The target is the SoxS protein from Hyphomicrobiales: MFHSRSCPWCAAWDRDIGPVYGKTPEGRLLTLRRVDADRSTDGGVRLSRPVDVTPTFVIVACGREVGRITGYPGEDHFWGLLGIEIERLRTTLATKC

Our starting antibody Fv, with its heavy chain (HC) and light chain (LC) each numbered sequentially, is: VH: EVQLQESGPSLVKPSQTLSLTCSVTGDSIKPFSFSWIRKFPGNKLEYMGYINYSDSTYYHPSLKSRISITRDTSKNQYYLQLNSVTTEDTATYYCARGRLTYWGQGTSVTVSS VL: DIVLTQSPATLSVTPGDSVSLSCRASQSVREVLHWYQQKSHESPRLLIKYADHRESGIPSRFSGSGSGTDFTLSINSVETEDFGMYFCQQDEELPYTFGGGTKLEIK

Structure prediction before any mutation:
């Protein structure tokens, strides 16, 4: 998760999803790492394109971006978008580096 | 504000097919999963199944031979079909979005001669 | 199937009382256990998700605890609008299942 200090949608995600994310099957599959976008442009990840919006959720496999959710559209919509990405990436996420 | 509304017949005869519609307003159904849940007389809830954003379905094993869940994204609707009903299928039927955060008002269905 | 057993079946209280409702799973559901309220002629309302996280708009007198197989919903100082049915639900494992419910009623 790329975030910044003055980001209302980042605060909304932290309120809605943050407290429960690690408890979910999705959160157990895709461990959350936070990147301060004010201090790092890539968070040590080979990005497919620059992160220009916060929040941005980059899905990483083997040190590289394999998927992305730009912005936070609300709780249920976020889970829907993440589910789509997990299904699309099922084989990729199962592959060993 | 997202709203879910179940519709369909309130009375169905044994051996017939129960068909229900969940109409969704306030949001597109495309990125979401939707579930059907029923509440029997005596307050027992049963999770019947879901359809997800890619049209993959899950059905409760006890219903698998006679249940069908479908959707039409152009009409923003989800559908339940339950074949060969008996009086034991008498219940209030609910549709729900996602992680069961938004529920419809429910529709009461009686299976009787 | 994971069986969720709720106790007591009925709980009669006076407004202002504090109560605890139990939900026990037949096998571990980790923290993937949710609590719903259903009042007469209404649809279920999500109260607590993932054992202990209160849903937005739910009064602070509702709280949840537990993990694995034993879970508790607590209501501090019951109000008249709190009477109705309470259900636990798990979605750690398919088929997703509900508890049998606890009826909270006025004494």
């Amino acid at each position: 998760m790329f975030h910044s200090r003055s980001c209302p949608w980042c605060a909304a995600w932290d309120r809605d999803i943050g407290p429960v994310y690690g408890k979910t099957p999705e959160g157990r599959l895709l461990t959350l790492r936070r990147v301060d976008a004010d201090r790092s442009t890539d968070g040590g990840v080979r990005l497919s394109r620059p992160v220009d919006v916060t929040p941005t959720f980059v899905i990483v496999a083997c040190g590289r971006e394999v998927g992305r959710i730009t912005g936070y559209p609300g709780e249920d919509h976020f889970w829907g978008l993440l589910g789509i990405e997990i299904e699309r990436l099922r084989t990729t996420l199962a592959t060993k580096c | 504000e997202v709203q879910l509304q179940e519709s369909g017949p309130s009375l169905v005869k044994p051996s017939q097919t129960l068909s229900l519609t969940c109409s969704v307003t306030g949001d597109s159904i495309k990125p979401f999963s939707f579930s059907w849940i029923r509440k029997f007389p005596g307050n027992k809830l049963e999770y019947m199944g879901y359809i997800n954003y890619s049209d993959s379905t899950y059905y409760h094993p006890s219903l698998k031979s006679r249940i069908s869940i479908t959707r039409d994204t152009s009409k923003n609707q989800y559908y339940l079909q339950l074949n060969s009903v008996t009086t034991e299928d008498t219940a209030t039927y609910y549709c729900a979005r996602g992680r069961l955060t938004y529920w419809g008002q429910g529709t009461s269905v009686t299976v009787s001669s | 199937d994971i069986v969720l057993t709720q106790s007591p079946a009925t709980l009669s209280v006076t407004p202002g009382d504090s109560v605890s409702l139990s939900c026990r799973a037949s096998q571990s559901v980790r923290e993937v256990l949710h609590w719903y309220q259903q009042k007469s002629h209404e649809s279920p309302r999500l109260l607590i998700k993932y054992a202990d996280h209160r849903e937005s708009g739910i009064p602070s007198r509702f709280s949840g605890s537990g993990s694995g197989t034993d879970f508790t919903l607590s209501i501090n100082s019951v109000e008249t609008e709190d009477f109705g049915m309470y259900f636990c639900q798990q979605d750690e494992e398919l088929p997703y299942t509900f508890g049998g419910g606890t009826k909270l009623e006025i004494k």

Every structure and every effect on binding here is a computational prediction, not a measurement.

## Mutant 1: LC Tyr50Trp

With the starting design as our reference, we begin with LC Tyr50Trp, which is predicted to impair binding severely. In CDR-L2, the tyrosine rests against the target's Val20, Lys23 and Thr24 and makes a backbone hydrogen bond to Lys23. With tryptophan, there is no reliable picture of the complex. The larger ring may not fit, but we have no new contacts to check that against.

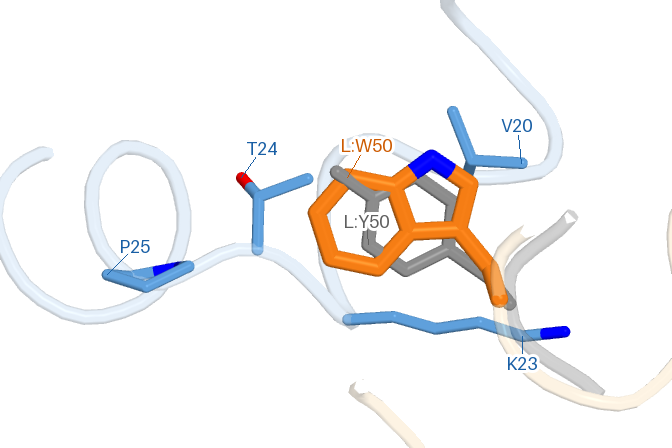
LC Tyr50Trp, with the old side chain in gray, the new one in orange, and target Val20, Lys23, Thr24 and Pro25 in blue. Throughout, dashed lines are the polar contacts of just the one model drawn; only those that persist from model to model count as bonds in the text.

## Mutant 2: HC Tyr102Trp

Over in CDR-H3, HC Tyr102Trp is expected to neither help nor hurt. The tyrosine lies against target Asp76, whereas the tryptophan hydrogen-bonds to it. That looks like an even trade, and we keep the tyrosine.

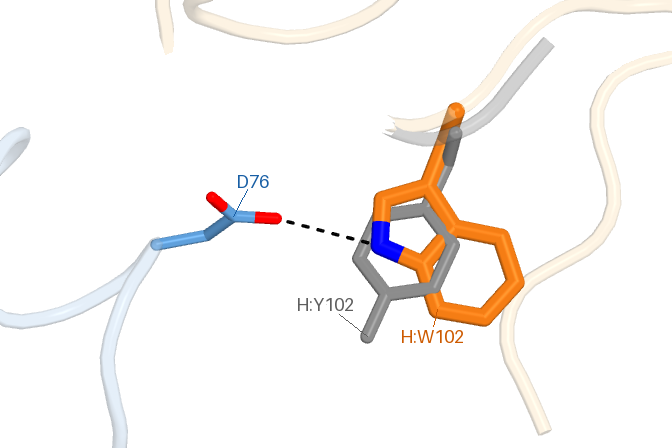
HC Tyr102Trp beside target Asp76.

## Mutant 3: LC Tyr50Ser

LC Tyr50Ser is predicted to destabilize the complex greatly. Serine keeps a hydroxyl but gives up the ring that covers target Val20, Lys23 and Thr24, and the antibody's placement becomes uncertain. A hydroxyl alone, it seems, cannot stand in for tyrosine.

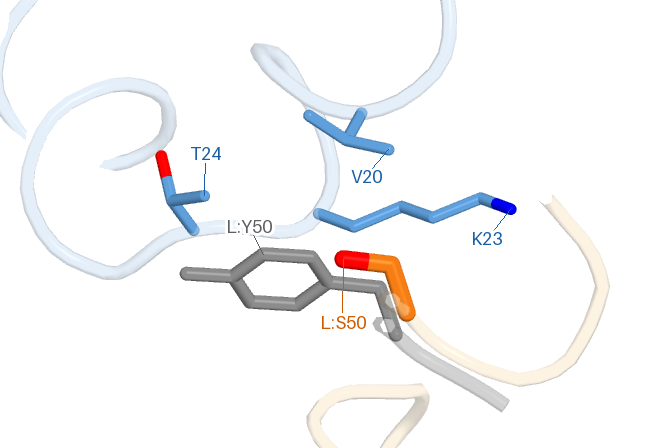
LC Tyr50Ser with target Val20, Lys23 and Thr24.

## Mutant 4: HC Arg99Asn

Now take HC Arg99Asn, a CDR-H3 change that is expected to hurt. Arginine forms a salt bridge with target Glu26 and leans on Trp79. Asparagine, shorter and neutral, makes no lasting contact with the target. It probably lacks both the reach and the charge for this site, and the reference stays put.

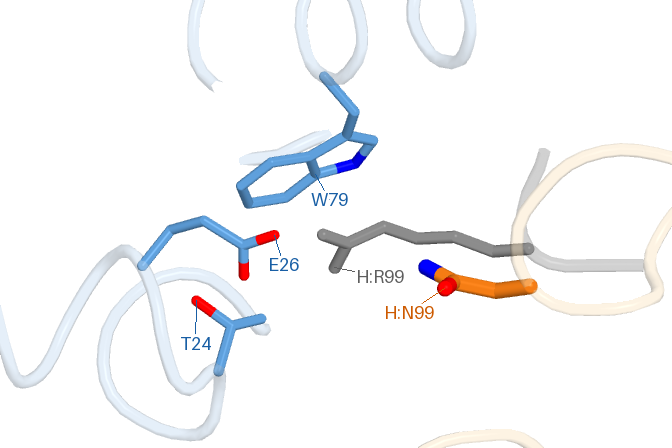
HC Arg99Asn near target Thr24, Glu26 and Trp79.

## Mutant 5: HC Arg99Lys

At the same position, HC Arg99Lys is predicted to improve binding. Lysine preserves the salt bridge to target Glu26 and the packing against Trp79, so the contacts don't tell us why it is preferred. Perhaps its slimmer charged tip is easier to accommodate than arginine's broad guanidinium group. This mutant becomes the reference.

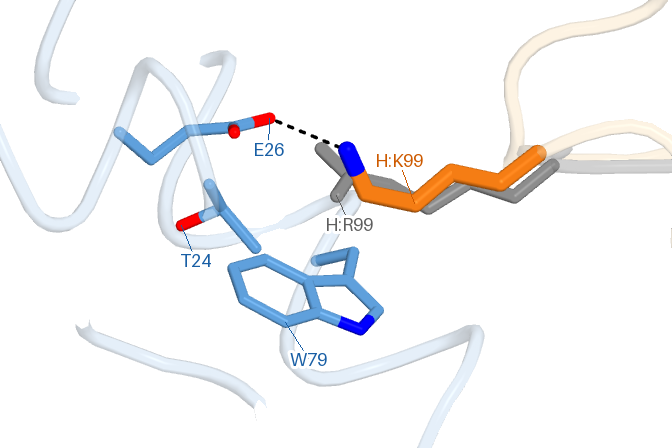
HC Arg99Lys near target Thr24, Glu26 and Trp79.

## Mutant 6: LC Tyr50Gln

Back in CDR-L2, LC Tyr50Gln is expected to hurt badly. Where the tyrosine settles onto target Val20, Lys23 and Thr24, glutamine leaves us without a trustworthy arrangement of the complex. A flexible polar side chain is presumably a poor substitute for a flat aromatic surface, so the tyrosine stays.

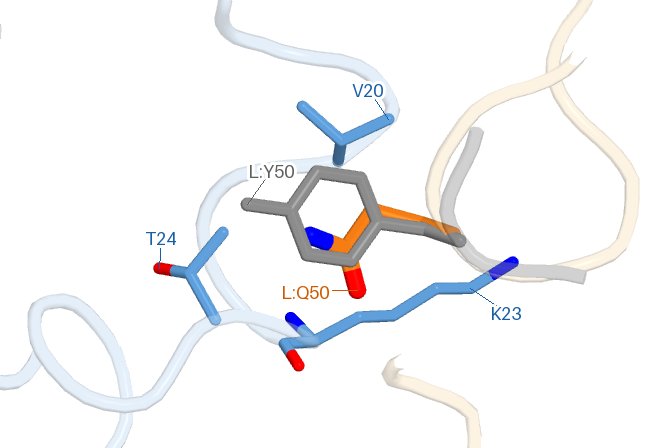
LC Tyr50Gln with target Val20, Lys23 and Thr24.

## Mutant 7: HC Pro31Ile

We turn to CDR-H1, where HC Pro31Ile is predicted to stabilize the complex. Proline touches only His77 of the target, while isoleucine also reaches Leu81 and Ile84. Those residues offer a hydrophobic patch along a helix, and covering it with a branched nonpolar side chain is a plausible source of the gain.

The neighbors adjust too: HC Asp27 picks up a hydrogen bond to target His77, and HC Tyr53 stops packing against target Gly83. We carry HC Ile31 forward alongside HC Lys99.

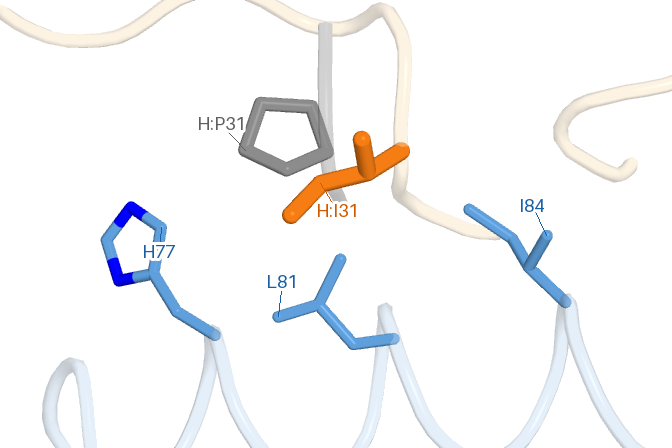
HC Pro31Ile with target His77, Leu81 and Ile84.

## Mutant 8: HC Tyr53Ile

Predicted binding is essentially unchanged by HC Tyr53Ile, in CDR-H2. The tyrosine sits against target Ile84 and Glu87, and isoleucine retains only the Ile84 contact. This suggests that merely lying next to Glu87 adds little. We stay with the reference.

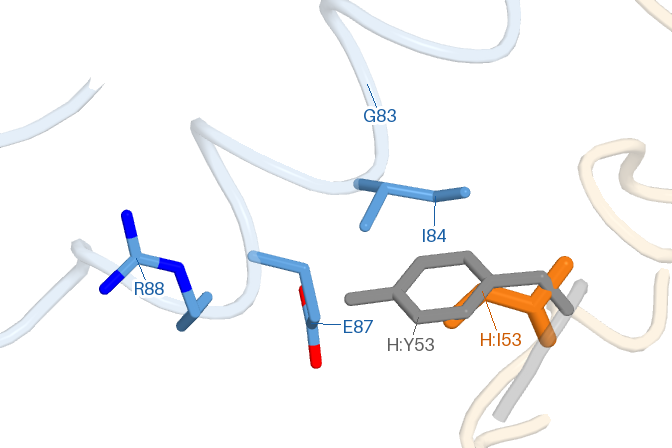
HC Tyr53Ile among target Gly83, Ile84, Glu87 and Arg88.

## Mutant 9: HC Lys99His

HC Lys99His is predicted to impair binding. Histidine still meets target Trp79, but the salt bridge to Glu26 becomes a hydrogen bond. Since histidine is shorter than lysine and mostly uncharged at neutral pH, it is probably a weaker partner for that carboxylate. A new hydrogen bond from HC Tyr102 to target Asp76 does not make up the difference, and we keep the lysine.

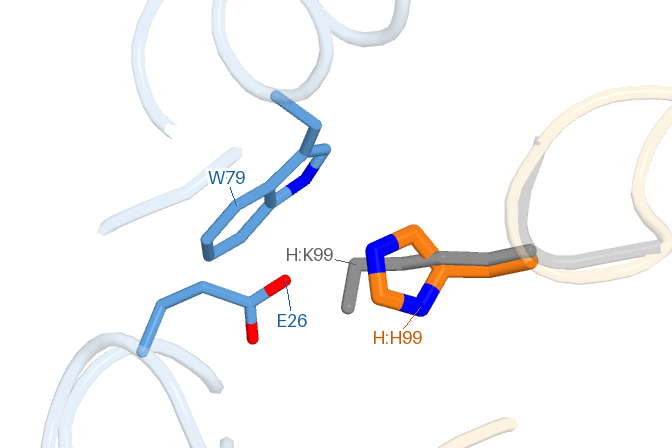
HC Lys99His beside target Glu26 and Trp79.

## Mutant 10: LC Tyr50Thr

Next is LC Tyr50Thr, which is expected to hurt. Threonine holds on to target Val20 and Lys23, including the backbone hydrogen bond, but loses Thr24. Elsewhere, new packing appears between HC Phe32 and target Gly80, HC Tyr102 and target Asp76, and LC Val32 and target Pro25.

The predicted penalty is milder than with tryptophan, serine or glutamine, possibly because threonine's compact, branched shape preserves part of the ring's packing. Even so, tyrosine remains in the reference.

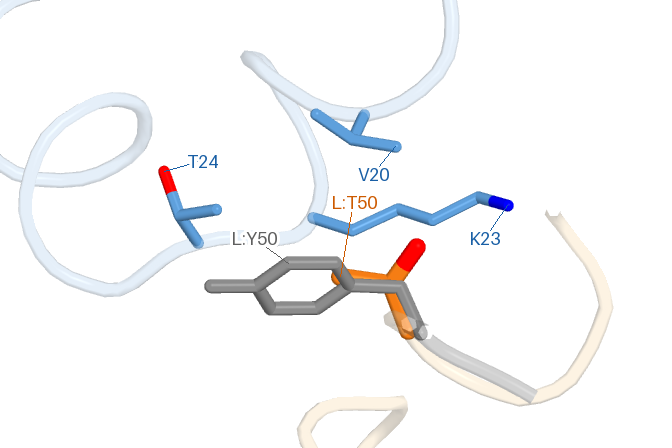
LC Tyr50Thr with target Val20, Lys23 and Thr24.

## Mutant 11: LC Val32His

In CDR-L1, LC Val32His is predicted to destabilize the complex sharply. Valine only grazes target Lys23 and Arg28. Histidine hydrogen-bonds to the Lys23 backbone and presses against Pro25, while HC Tyr53 gains packing and a hydrogen bond with the backbone of target Gly83.

However, the salt bridge between LC Glu92 and target Arg28 disappears. The bulkier ring may shift the interface at the expense of that pairing, which reminds us that added contacts need not mean a better fit. We keep the valine.

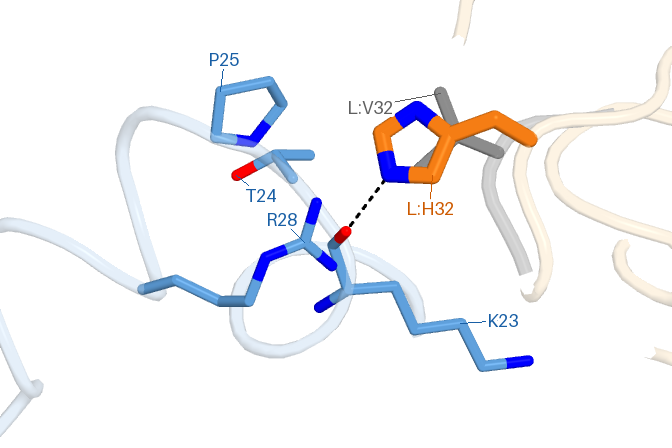
LC Val32His among target Lys23, Thr24, Pro25 and Arg28.

## Mutant 12: HC Phe32Leu

HC Phe32Leu, in CDR-H1, is predicted to impair binding. Both side chains contact target Asp76 and His77, so the visible differences lie around them. HC Asp27 trades its hydrogen bond to target His77 for simple packing, and HC Tyr53 loses touch with target Glu87. Meanwhile, target Asp76 gains packing from HC Arg97 and a hydrogen bond from HC Thr101.

The phenyl ring may hold the surrounding loops in a more favorable arrangement, and it stays in the reference.

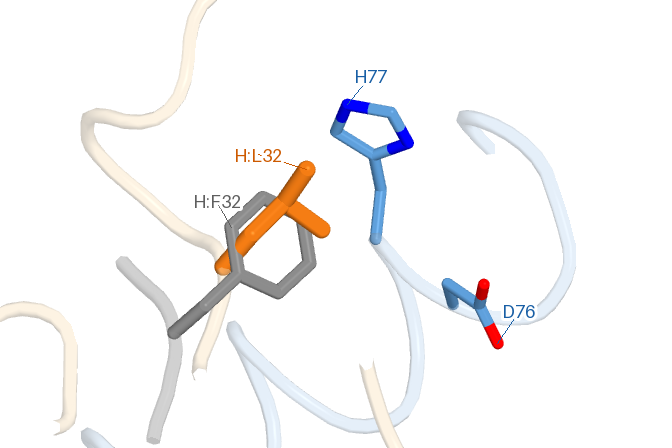
HC Phe32Leu beside target Asp76 and His77.

## Mutant 13: HC Tyr53His

Returning to CDR-H2, we find that HC Tyr53His is expected to help. Histidine maintains the packing against target Ile84 and Glu87 and adds a hydrogen bond to Glu87. Its neighbors, HC Asn52 and HC Ser54, now hydrogen-bond to that glutamate as well.

A smaller polar ring may let the whole loop gather around the carboxylate, whereas isoleucine's side chain has no hydrogen bond to offer. HC His53 joins HC Ile31 and HC Lys99 in the new reference.

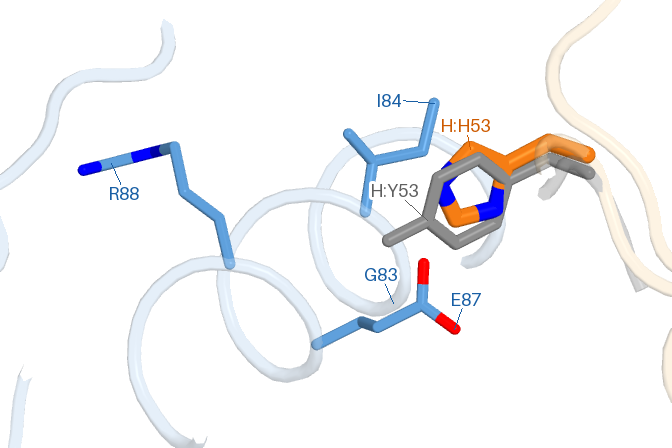
HC Tyr53His among target Gly83, Ile84, Glu87 and Arg88.

## Mutant 14: HC Thr101Arg

With HC Thr101Arg, in CDR-H3, the predicted stability of the complex stays about the same. Threonine just brushes target Asp76, while arginine forms salt bridges with Glu75 and Asp76. These contacts don't explain the flat result, though the cost of desolvating and ordering a long charged side chain could cancel their benefit. We leave this change behind.

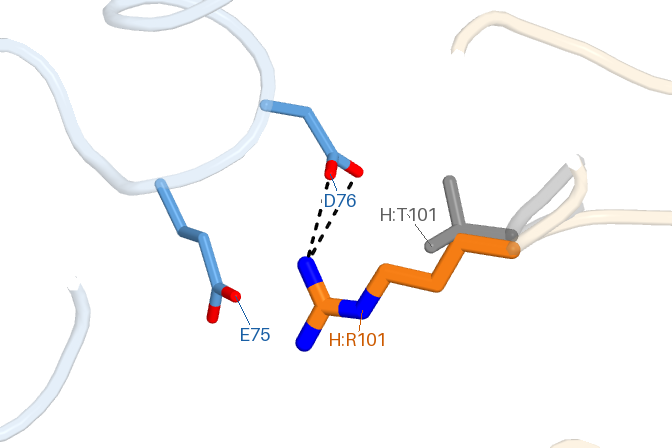
HC Thr101Arg beside target Glu75 and Asp76.

## Mutant 15: HC Lys99Ser

HC Lys99Ser is expected to hurt a great deal. The salt bridge to target Glu26 and the packing against Trp79 both vanish, and serine, apparently too short, finds no consistent partner. HC Tyr102 gains a hydrogen bond to target Asp76, but that is no rescue, and the reference holds.

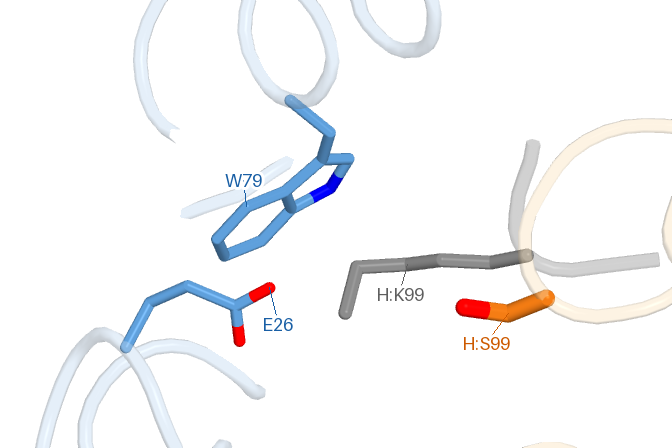
HC Lys99Ser with target Glu26 and Trp79.

## Mutant 16: HC Lys99Val

The prediction for HC Lys99Val is that it strongly impairs binding. Valine sustains neither of lysine's contacts, with target Glu26 or Trp79, and HC Asn52 also loses its hydrogen bond to target Glu87. A short nonpolar side chain seems no more useful here than a short polar one, so lysine stays.

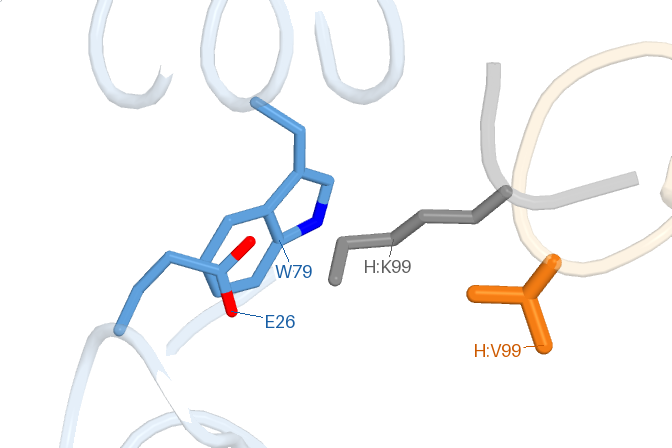
HC Lys99Val with target Glu26 and Trp79.

## What SoxS wants from a binder

Our best design overall is HC Pro31Ile/Tyr53His/Arg99Lys, with the LC unchanged. Together these changes are predicted to improve binding greatly over the start, and the interface is modelled with confidence.

Here is its sequence: VH: EVQLQESGPSLVKPSQTLSLTCSVTGDSIKIFSFSWIRKFPGNKLEYMGYINHSDSTYYHPSLKSRISITRDTSKNQYYLQLNSVTTEDTATYYCARGKLTYWGQGTSVTVSS VL: DIVLTQSPATLSVTPGDSVSLSCRASQSVREVLHWYQQKSHESPRLLIKYADHRESGIPSRFSGSGSGTDFTLSINSVETEDFGMYFCQQDEELPYTFGGGTKLEIK

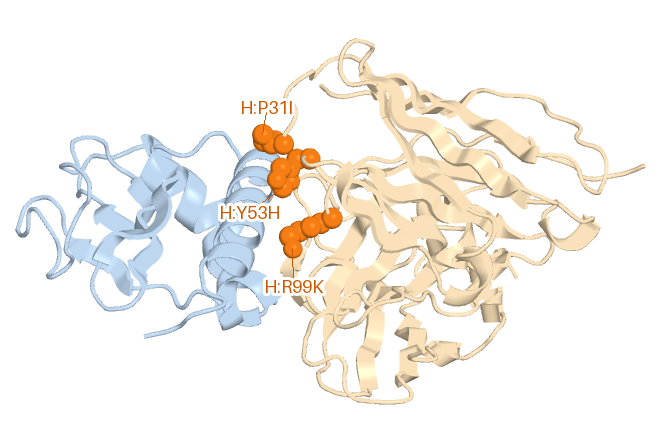
The whole final complex, with the target in pale blue, the binder in pale orange, and the side chains of HC Pro31Ile/Tyr53His/Arg99Lys as orange spheres.

On the HC, the predictions favor a long, positively charged side chain at position 99 that pairs with target Glu26 and lies against Trp79, with lysine ahead of arginine. At HC 31 they favor a branched hydrophobic residue, isoleucine, which in the final design covers target His77, Gly80, Leu81 and Ile84. Next door, HC Phe32 is preferred to leucine over target Asp76 and His77. At HC 53, they favor histidine's small hydrogen-bonding ring, which engages target Glu87 together with HC Asn52 and HC Ser54.

On the LC, they favor keeping Tyr50 against target Val20, Lys23 and Thr24, and keeping the compact LC Val32. The final model also has salt bridges from LC Lys49, LC Asp52, LC Glu92 and HC Arg97 to target Glu75, Lys23, Arg28 and Asp76, respectively, although no mutant changes those positions directly.

The predictions argue against short or neutral residues at HC 99, histidine at LC 32, and every replacement tried for LC Tyr50. They are indifferent to arginine at HC 101 and tryptophan at HC 102, despite the new polar contacts these make. What they favor is a side chain whose length, shape and charge suit its patch of SoxS while keeping the important pairings around it intact.